Target, a DUF2513 domain-containing protein: MADFRFKDLTVDNAFDFCEVLAVIGVEQVIGAFDKDEIQQLQESGTDMKEVGIVIAMKVCGILIKNISKARNEICKFFANCMEWDNGTVVTADDVKKFKLKQFVVMVKDFAKKDDLMDFFEGVAELVGTEQNDSMSAATVDMVTPTAI

Starting minibinder, 94 residues: SKKMRKYFEKLSEKKKVLLHRVNMFQAGYLIFKAGEAKGDKKLQKKIKRYLKKAIERIEILNEILTDEKYKDLREAGDYIIAAGEKELKELDND

Predicted complex (target, then binder):
Amino acid sequence: MADFRFKDLTVDNAFDFCEVLAVIGVEQVIGAFDKDEIQQLQESGTDMKEVGIVIAMKVCGILIKNISKARNEICKFFANCMEWDNGTVVTADDVKKFKLKQFVVMVKDFAKKDDLMDFFEGVAELVGTEQNDSMSAATVDMVTPTAI
Amino acid sequence: SKKMRKYFEKLSEKKKVLLHRVNMFQAGYLIFKAGEAKGDKKLQKKIKRYLKKAIERIEILNEILTDEKYKDLREAGDYIIAAGEKELKELDND
């Protein structure tokens, strides 16, 4: 299989992310962020880099358990923020066909993206406020919340 | 903040729930990222800033989303708030 790389996150990715969270319910994934388990690993002398890998694998497990319920949303989200190394489009169908090892690498690499912190903050600001035409340039990429 | 609460109260219930989920995921991510940020004071400062905001948003949404059907959501929020506050204390020791 060709190698993939992540692109800079955009507003379209924010909409895709919200669709995923609407379906899988993040309250079911809270166990992946269990600080007591992380502390136990740290006390055993486990390297912090390895702790991050454990968390990434737990997130992968939850995504896989929910794949039958939210398969299209999950695969669409990842596909839309990736491209093949030759610059061609990664499709949701491509992601659906990833081997398990490749899927785990994808989630791990996503969690390490430099723009991820700003992305989540931007989504939170976008969903939490009404869009105005005069929004600052710093928030322009975080486009209109979906009406309900 | 009072401005933040005002905006959240105007959101539809679906958007309030979505926002709650976004902030729980963000807070969990920031707790994870803090484990990787040891020795990087610039990154730690950014994590502290965003984690405080995520916690505040979850606290407000837990106060707003009072219906019994949101009990599991509020309990997950309380868990993440506690974990996030513990992480903030650890970051302040740096």

The site is mostly helical. Binder helix 2 lies on a hydrophobic patch that includes target F17, L21, F120 and V123. Helix 3 faces target M117, D118, E121 and E125, while helix 4 runs past target E27, I30 and K35. All structures here are computed, and every verdict on binding comes from a prediction, not a measurement.

## Round 1: K33->E/R57->E

K33->E/R57->E appears highly detrimental to predicted binding. Binder R57 had a salt bridge to target E121, while binder K33 only grazed target M117. The variant has no reliable pose. Charge repulsion near target E121 is a plausible cause, though the mutations are not tested separately.

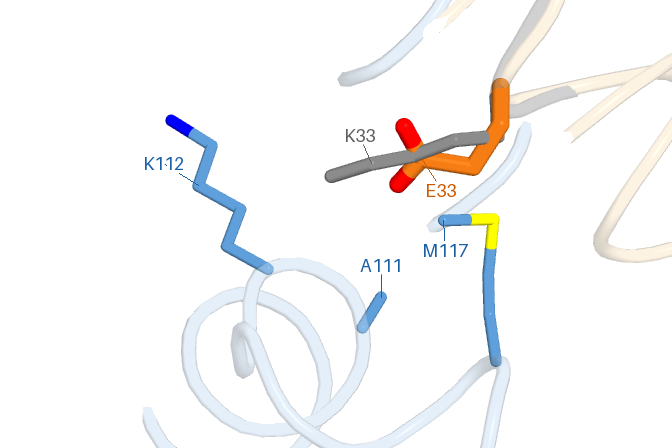
K33->E overlaid on the earlier pose, with the old side chain gray, the new one orange, and target A111, K112 and M117 blue. The close-ups each come from a single predicted structure, whose polar contacts are dashed; the discussion ignores those that don't recur across predictions.

## Round 2: Y50->W

Summary for Y50->W: a large predicted setback. The tyrosine rested on target M117 and E121 and hydrogen-bonded to target D118. With tryptophan, the binder cannot be placed with confidence. The hydroxyl is gone, and the larger ring may not fit.

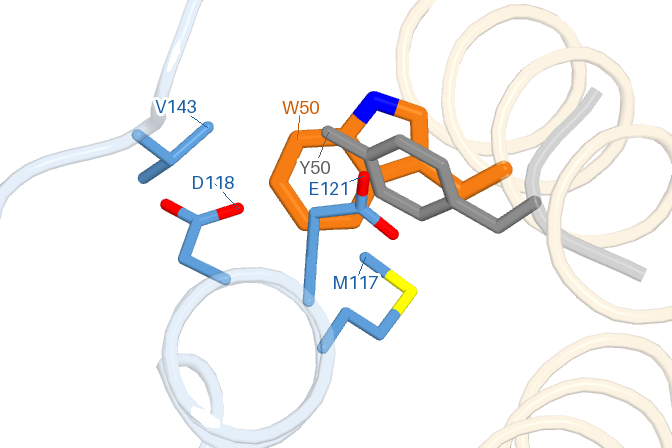
Y50->W beside target M117, D118 and E121.

## Round 3: Q26->Y

Carrying Q26->Y, the modelled complex appears less stable than the running best. Like glutamine, tyrosine touches target F120 and hydrogen-bonds to target E121, and it adds packing against the latter. However, binder L43 loses target M117, so the ring may disturb the neighboring fit.

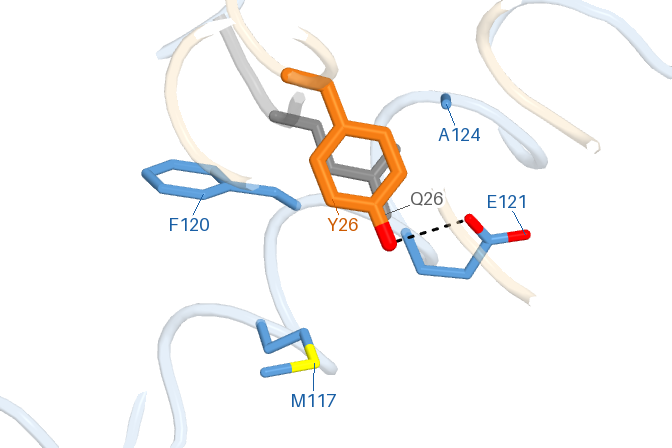
Q26->Y among target M117, F120, E121 and A124.

## Round 4: K2->D/Y50->L

K2->D/Y50->L, when placed in the running best, unfavorably shifts predicted binding. Binder position 2 makes no lasting contact either way. Leucine at 50 still covers target M117 and E121 but cannot hydrogen-bond to target D118. Both replacements of this tyrosine remove its hydroxyl, which suggests that the bond matters.

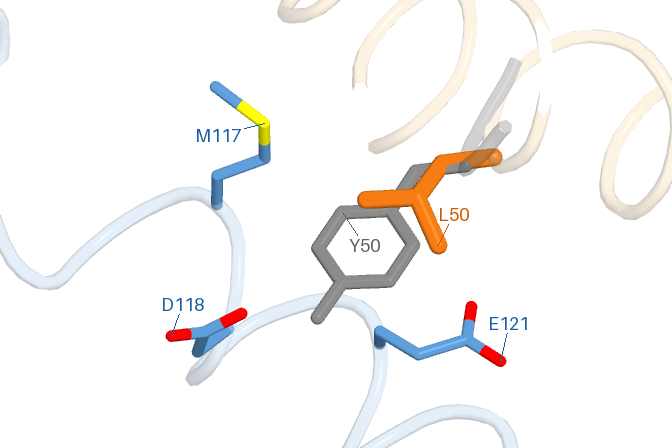
Y50->L with target M117, D118 and E121.

## Round 5: K86->D

K86->D yields a binder predicted to be about equivalent to the running best. The lysine's salt bridge to target D36 disappears, and aspartate only brushes target K35, so that bridge seems to contribute little. The starting design remains the running best.

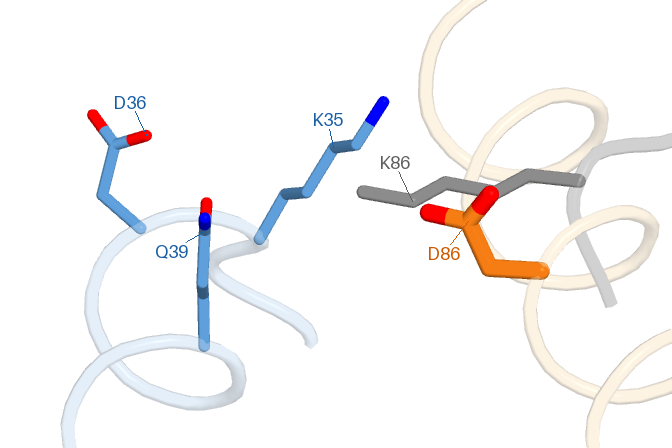
K86->D near target K35, D36 and Q39.

## Round 6: Y7->R/I80->F

Y7->R/I80->F is likely an improvement in modelled binding. Binder Y7 hardly reached target G128, whereas arginine lies against target T129. At binder position 80, phenylalanine keeps isoleucine's contact with target I30 and offers more hydrophobic surface. Either could be responsible, and both are carried forward.

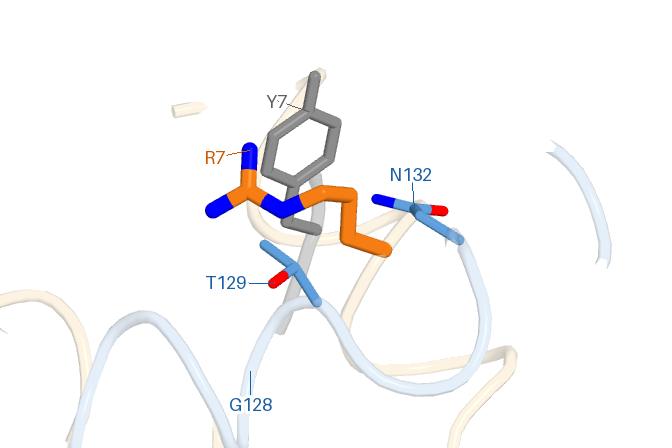
Y7->R next to target G128, T129 and N132.

## Round 7: K15->N/K53->R

K15->N/K53->R appears inconsequential for predicted binding. Binder position 15 trades packing and a salt bridge with target E130 for a hydrogen bond to the backbone of target N132. Arginine at 53 preserves the positive charge and the bridge to target E121. Neither is kept.

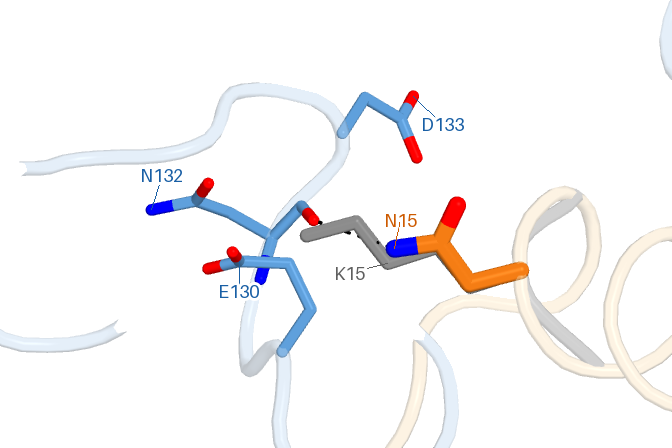
K15->N with target E130, N132 and D133, the old binder overlaid on the new pose.

## Round 8: V22->W

For V22->W, the prediction is a large setback. Valine nestled among target L21, V123 and A124. Tryptophan also reaches target F17 and F120, hydrogen-bonding to the latter's backbone, but the pose moves. Binder L18 loses target C18 and L21, and binder R21 gains target I30 but loses its bond to the backbone of target L21. The bulky ring probably pushes helix 2 out of its seat.

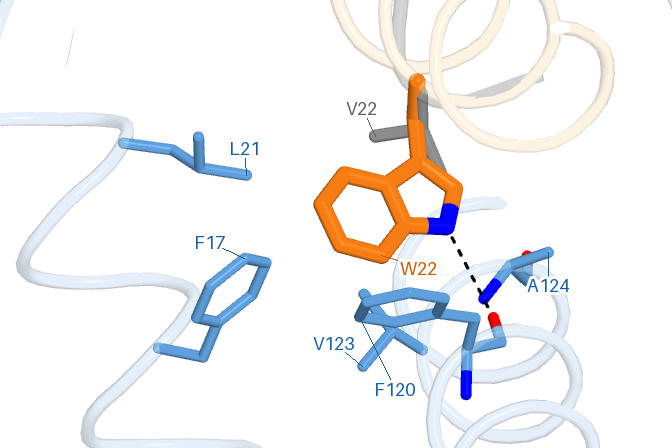
V22->W among target F17, L21, F120, V123 and A124, the old binder overlaid on the new pose.

## Round 9: K15->G/Y29->F

With K15->G/Y29->F, the computed complex looks about as stable as the running best. Glycine gives up the salt bridge to target E130. Phenylalanine retains the tyrosine's contacts with target L116, M117 and F120, so this hydroxyl seems dispensable. Nearby, binder Q26 switches its hydrogen bond from target E121 to the backbone of target M117. The pair is set aside.

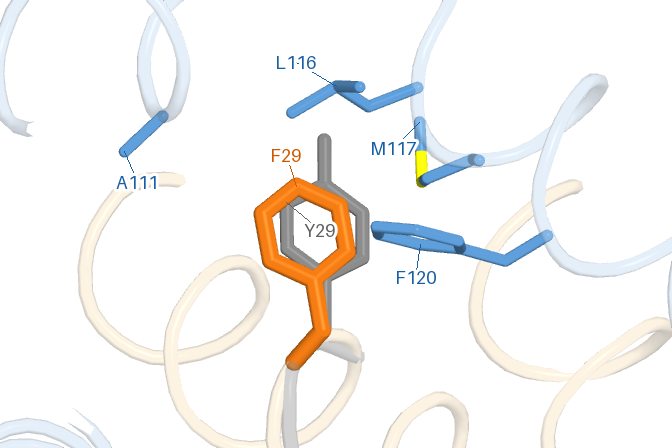
Y29->F with target L116, M117 and F120, the old binder overlaid on the new pose.

## Round 10: K10->T/K33->W

K10->T/K33->W leaves predicted binding about where it was. Both lysines only skimmed the target. Threonine now hydrogen-bonds to target Q131, tryptophan leans on target K112 and M117, and binder Y29 bonds to the backbone of target A111. The contacts don't explain why this brings no gain, and neither mutation is kept.

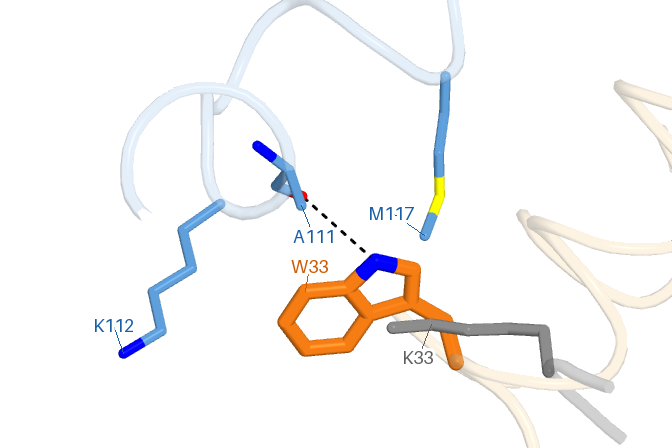
K33->W beside target A111, K112 and M117.

## Round 11: A37->S/E90->L

A37->S/E90->L is predicted to yield a tighter binder. Binder position 37, in a loop, has no steady partner before or after. Binder E90 began with a salt bridge to target K35 but has no lasting contact in the running best, whereas leucine meets target Q42.

The pose shifts, bringing binder I31 onto target I38 and binder Y29 onto target I55, while binder R7 leaves target T129. A more hydrophobic helix 4 may favor this seating, though the leucine is not tested alone. Both mutations are carried forward.

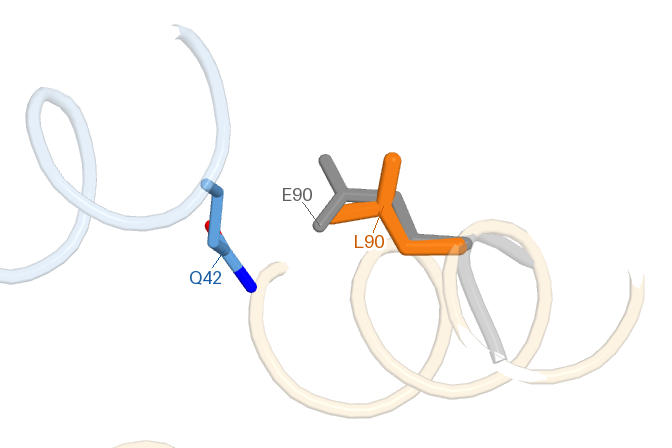
E90->L with target Q42, the old binder overlaid on the new pose.

## Round 12: K86->L

K86->L is likely an improvement in computed binding. The lysine by now rested only on target Q42, and leucine adds target I38 and V51. The pose adjusts again: binder R21 gains a salt bridge to target E27, while binder F25 and Y29 lose target F33. Aspartate here was neutral in the earlier pose, so the gain probably reflects hydrophobic packing more than removal of positive charge. The leucine joins the running best.

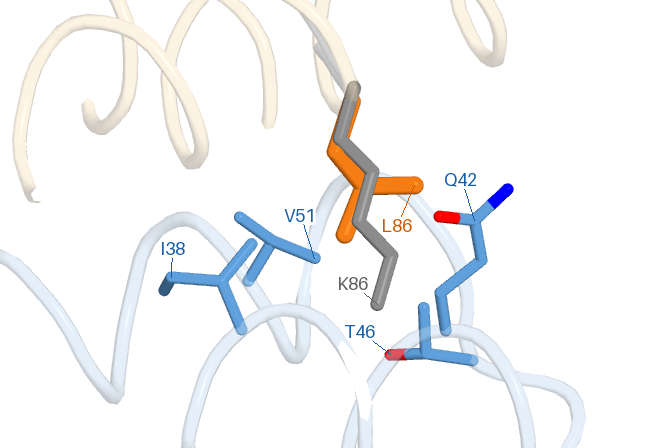
K86->L with target I38, Q42, T46 and V51, the old binder overlaid on the new pose.

## Round 13: F80->P

F80->P appears detrimental to modelled binding. In the current pose, the phenylalanine sits against target V26, F33 and V59. Proline merely grazes target I30, and binder R21 loses packing on target L21, I24 and G25. Removing the ring probably leaves a hydrophobic gap, and proline may also distort helix 4.

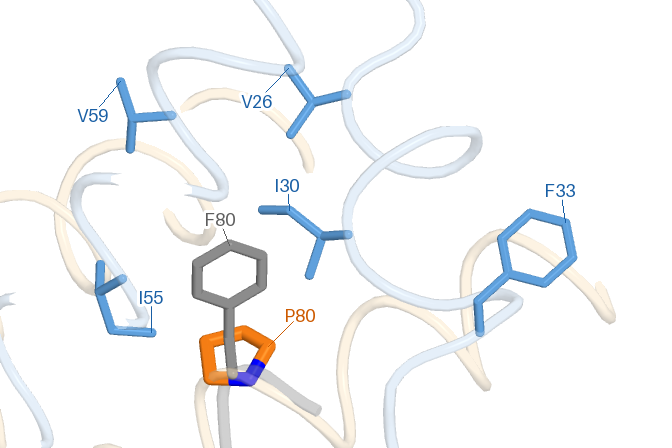
F80->P among target V26, I30, F33 and V59.

## Round 14: F25->V/E87->T

Summary for F25->V/E87->T: a neutral change in predicted binding. Valine keeps target F17 and F120, loses target V59 and L63, and picks up target L21. Threonine only brushes target M48 and V51, which the glutamate lay against. A smaller hydrophobic residue seems tolerable at binder position 25, at least in this pair, which is not kept.

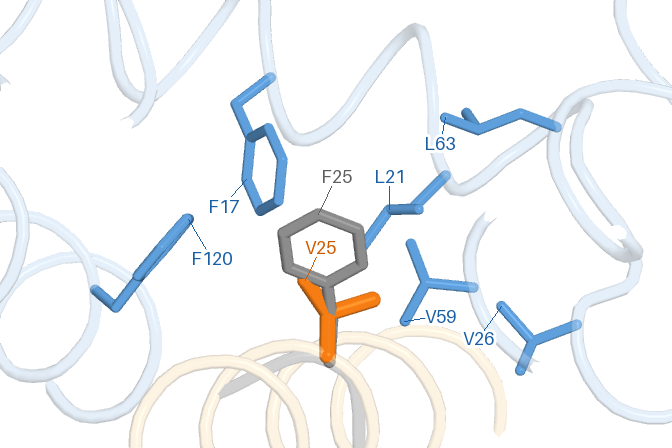
F25->V among target F17, L21, V59, L63 and F120.

## Round 15: R21->A/Q44->A

Carrying R21->A/Q44->A, the modelled complex appears far less stable than the running best. Binder R21 hydrogen-bonded to the backbone of target L21 and A22 and formed a salt bridge with target E27. Alanine can do neither, and binder M24 and F80 also lose target V26. Binder Q44 scarcely touched target M48, so the missing arginine is the likelier cause.

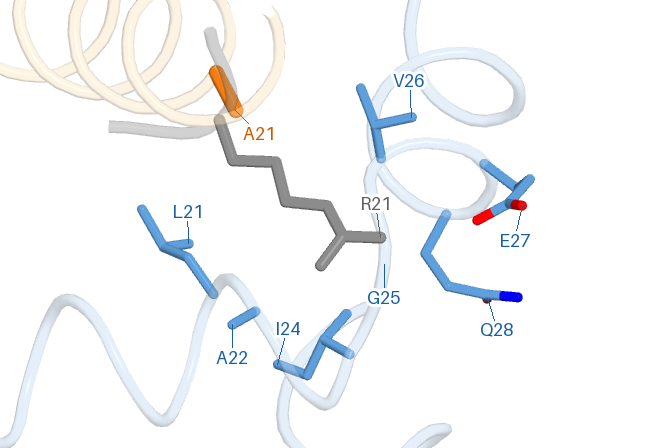
R21->A beside target L21, A22, V26 and E27.

## Round 16: L18->F/F25->Y

L18->F/F25->Y shifts predicted binding sharply for the worse. Binder L18 fitted against target C18, L21 and V127, and binder F25 against target F17, V59, L63 and F120. No dependable pose emerges for the variant. Crowding at 18 or a buried hydroxyl at 25 could each explain this, and both mutations are dropped.

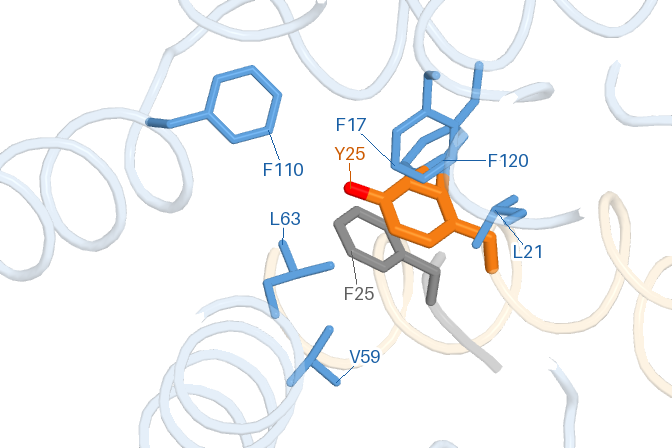
F25->Y surrounded by target F17, L21, V59, L63, F110 and F120.

## What this target wants

The best design carries Y7->R/A37->S/I80->F/K86->L/E90->L and ranks far above the start, with a confidently predicted interface.

Its sequence: SKKMRKRFEKLSEKKKVLLHRVNMFQAGYLIFKAGESKGDKKLQKKIKRYLKKAIERIEILNEILTDEKYKDLREAGDYFIAAGELELKLLDND

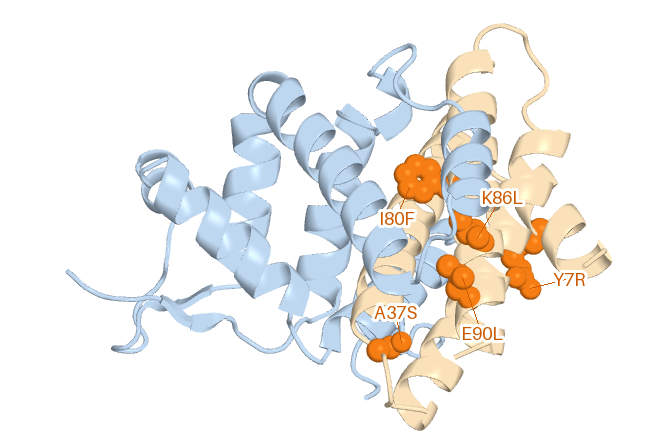
The final complex, with the target pale blue, the binder pale orange, and side chains that differ from the start as orange spheres.

The predictions favor a hydrophobic face on binder helix 2, built from L18, L19, a compact V22, F25 and an aromatic ring at 29. Beside it, they favor arginine at binder position 21, which engages both the target backbone and target E27. On helix 3, they favor keeping Y50 for its bond to target D118, and positive side chains at binder positions 46, 53 and 57 opposite the target's acidic residues. Helix 4 does best with F80, L86 and L90 facing the largely nonpolar surface around target F33, I38, M48 and V51.

The predictions argue against tryptophan at binder position 22 or 50, tyrosine at 26 and proline at 80. From paired mutations, and so less certainly, they also discourage removing binder R21, reversing the charge at 57, and enlarging 18 and 25 together.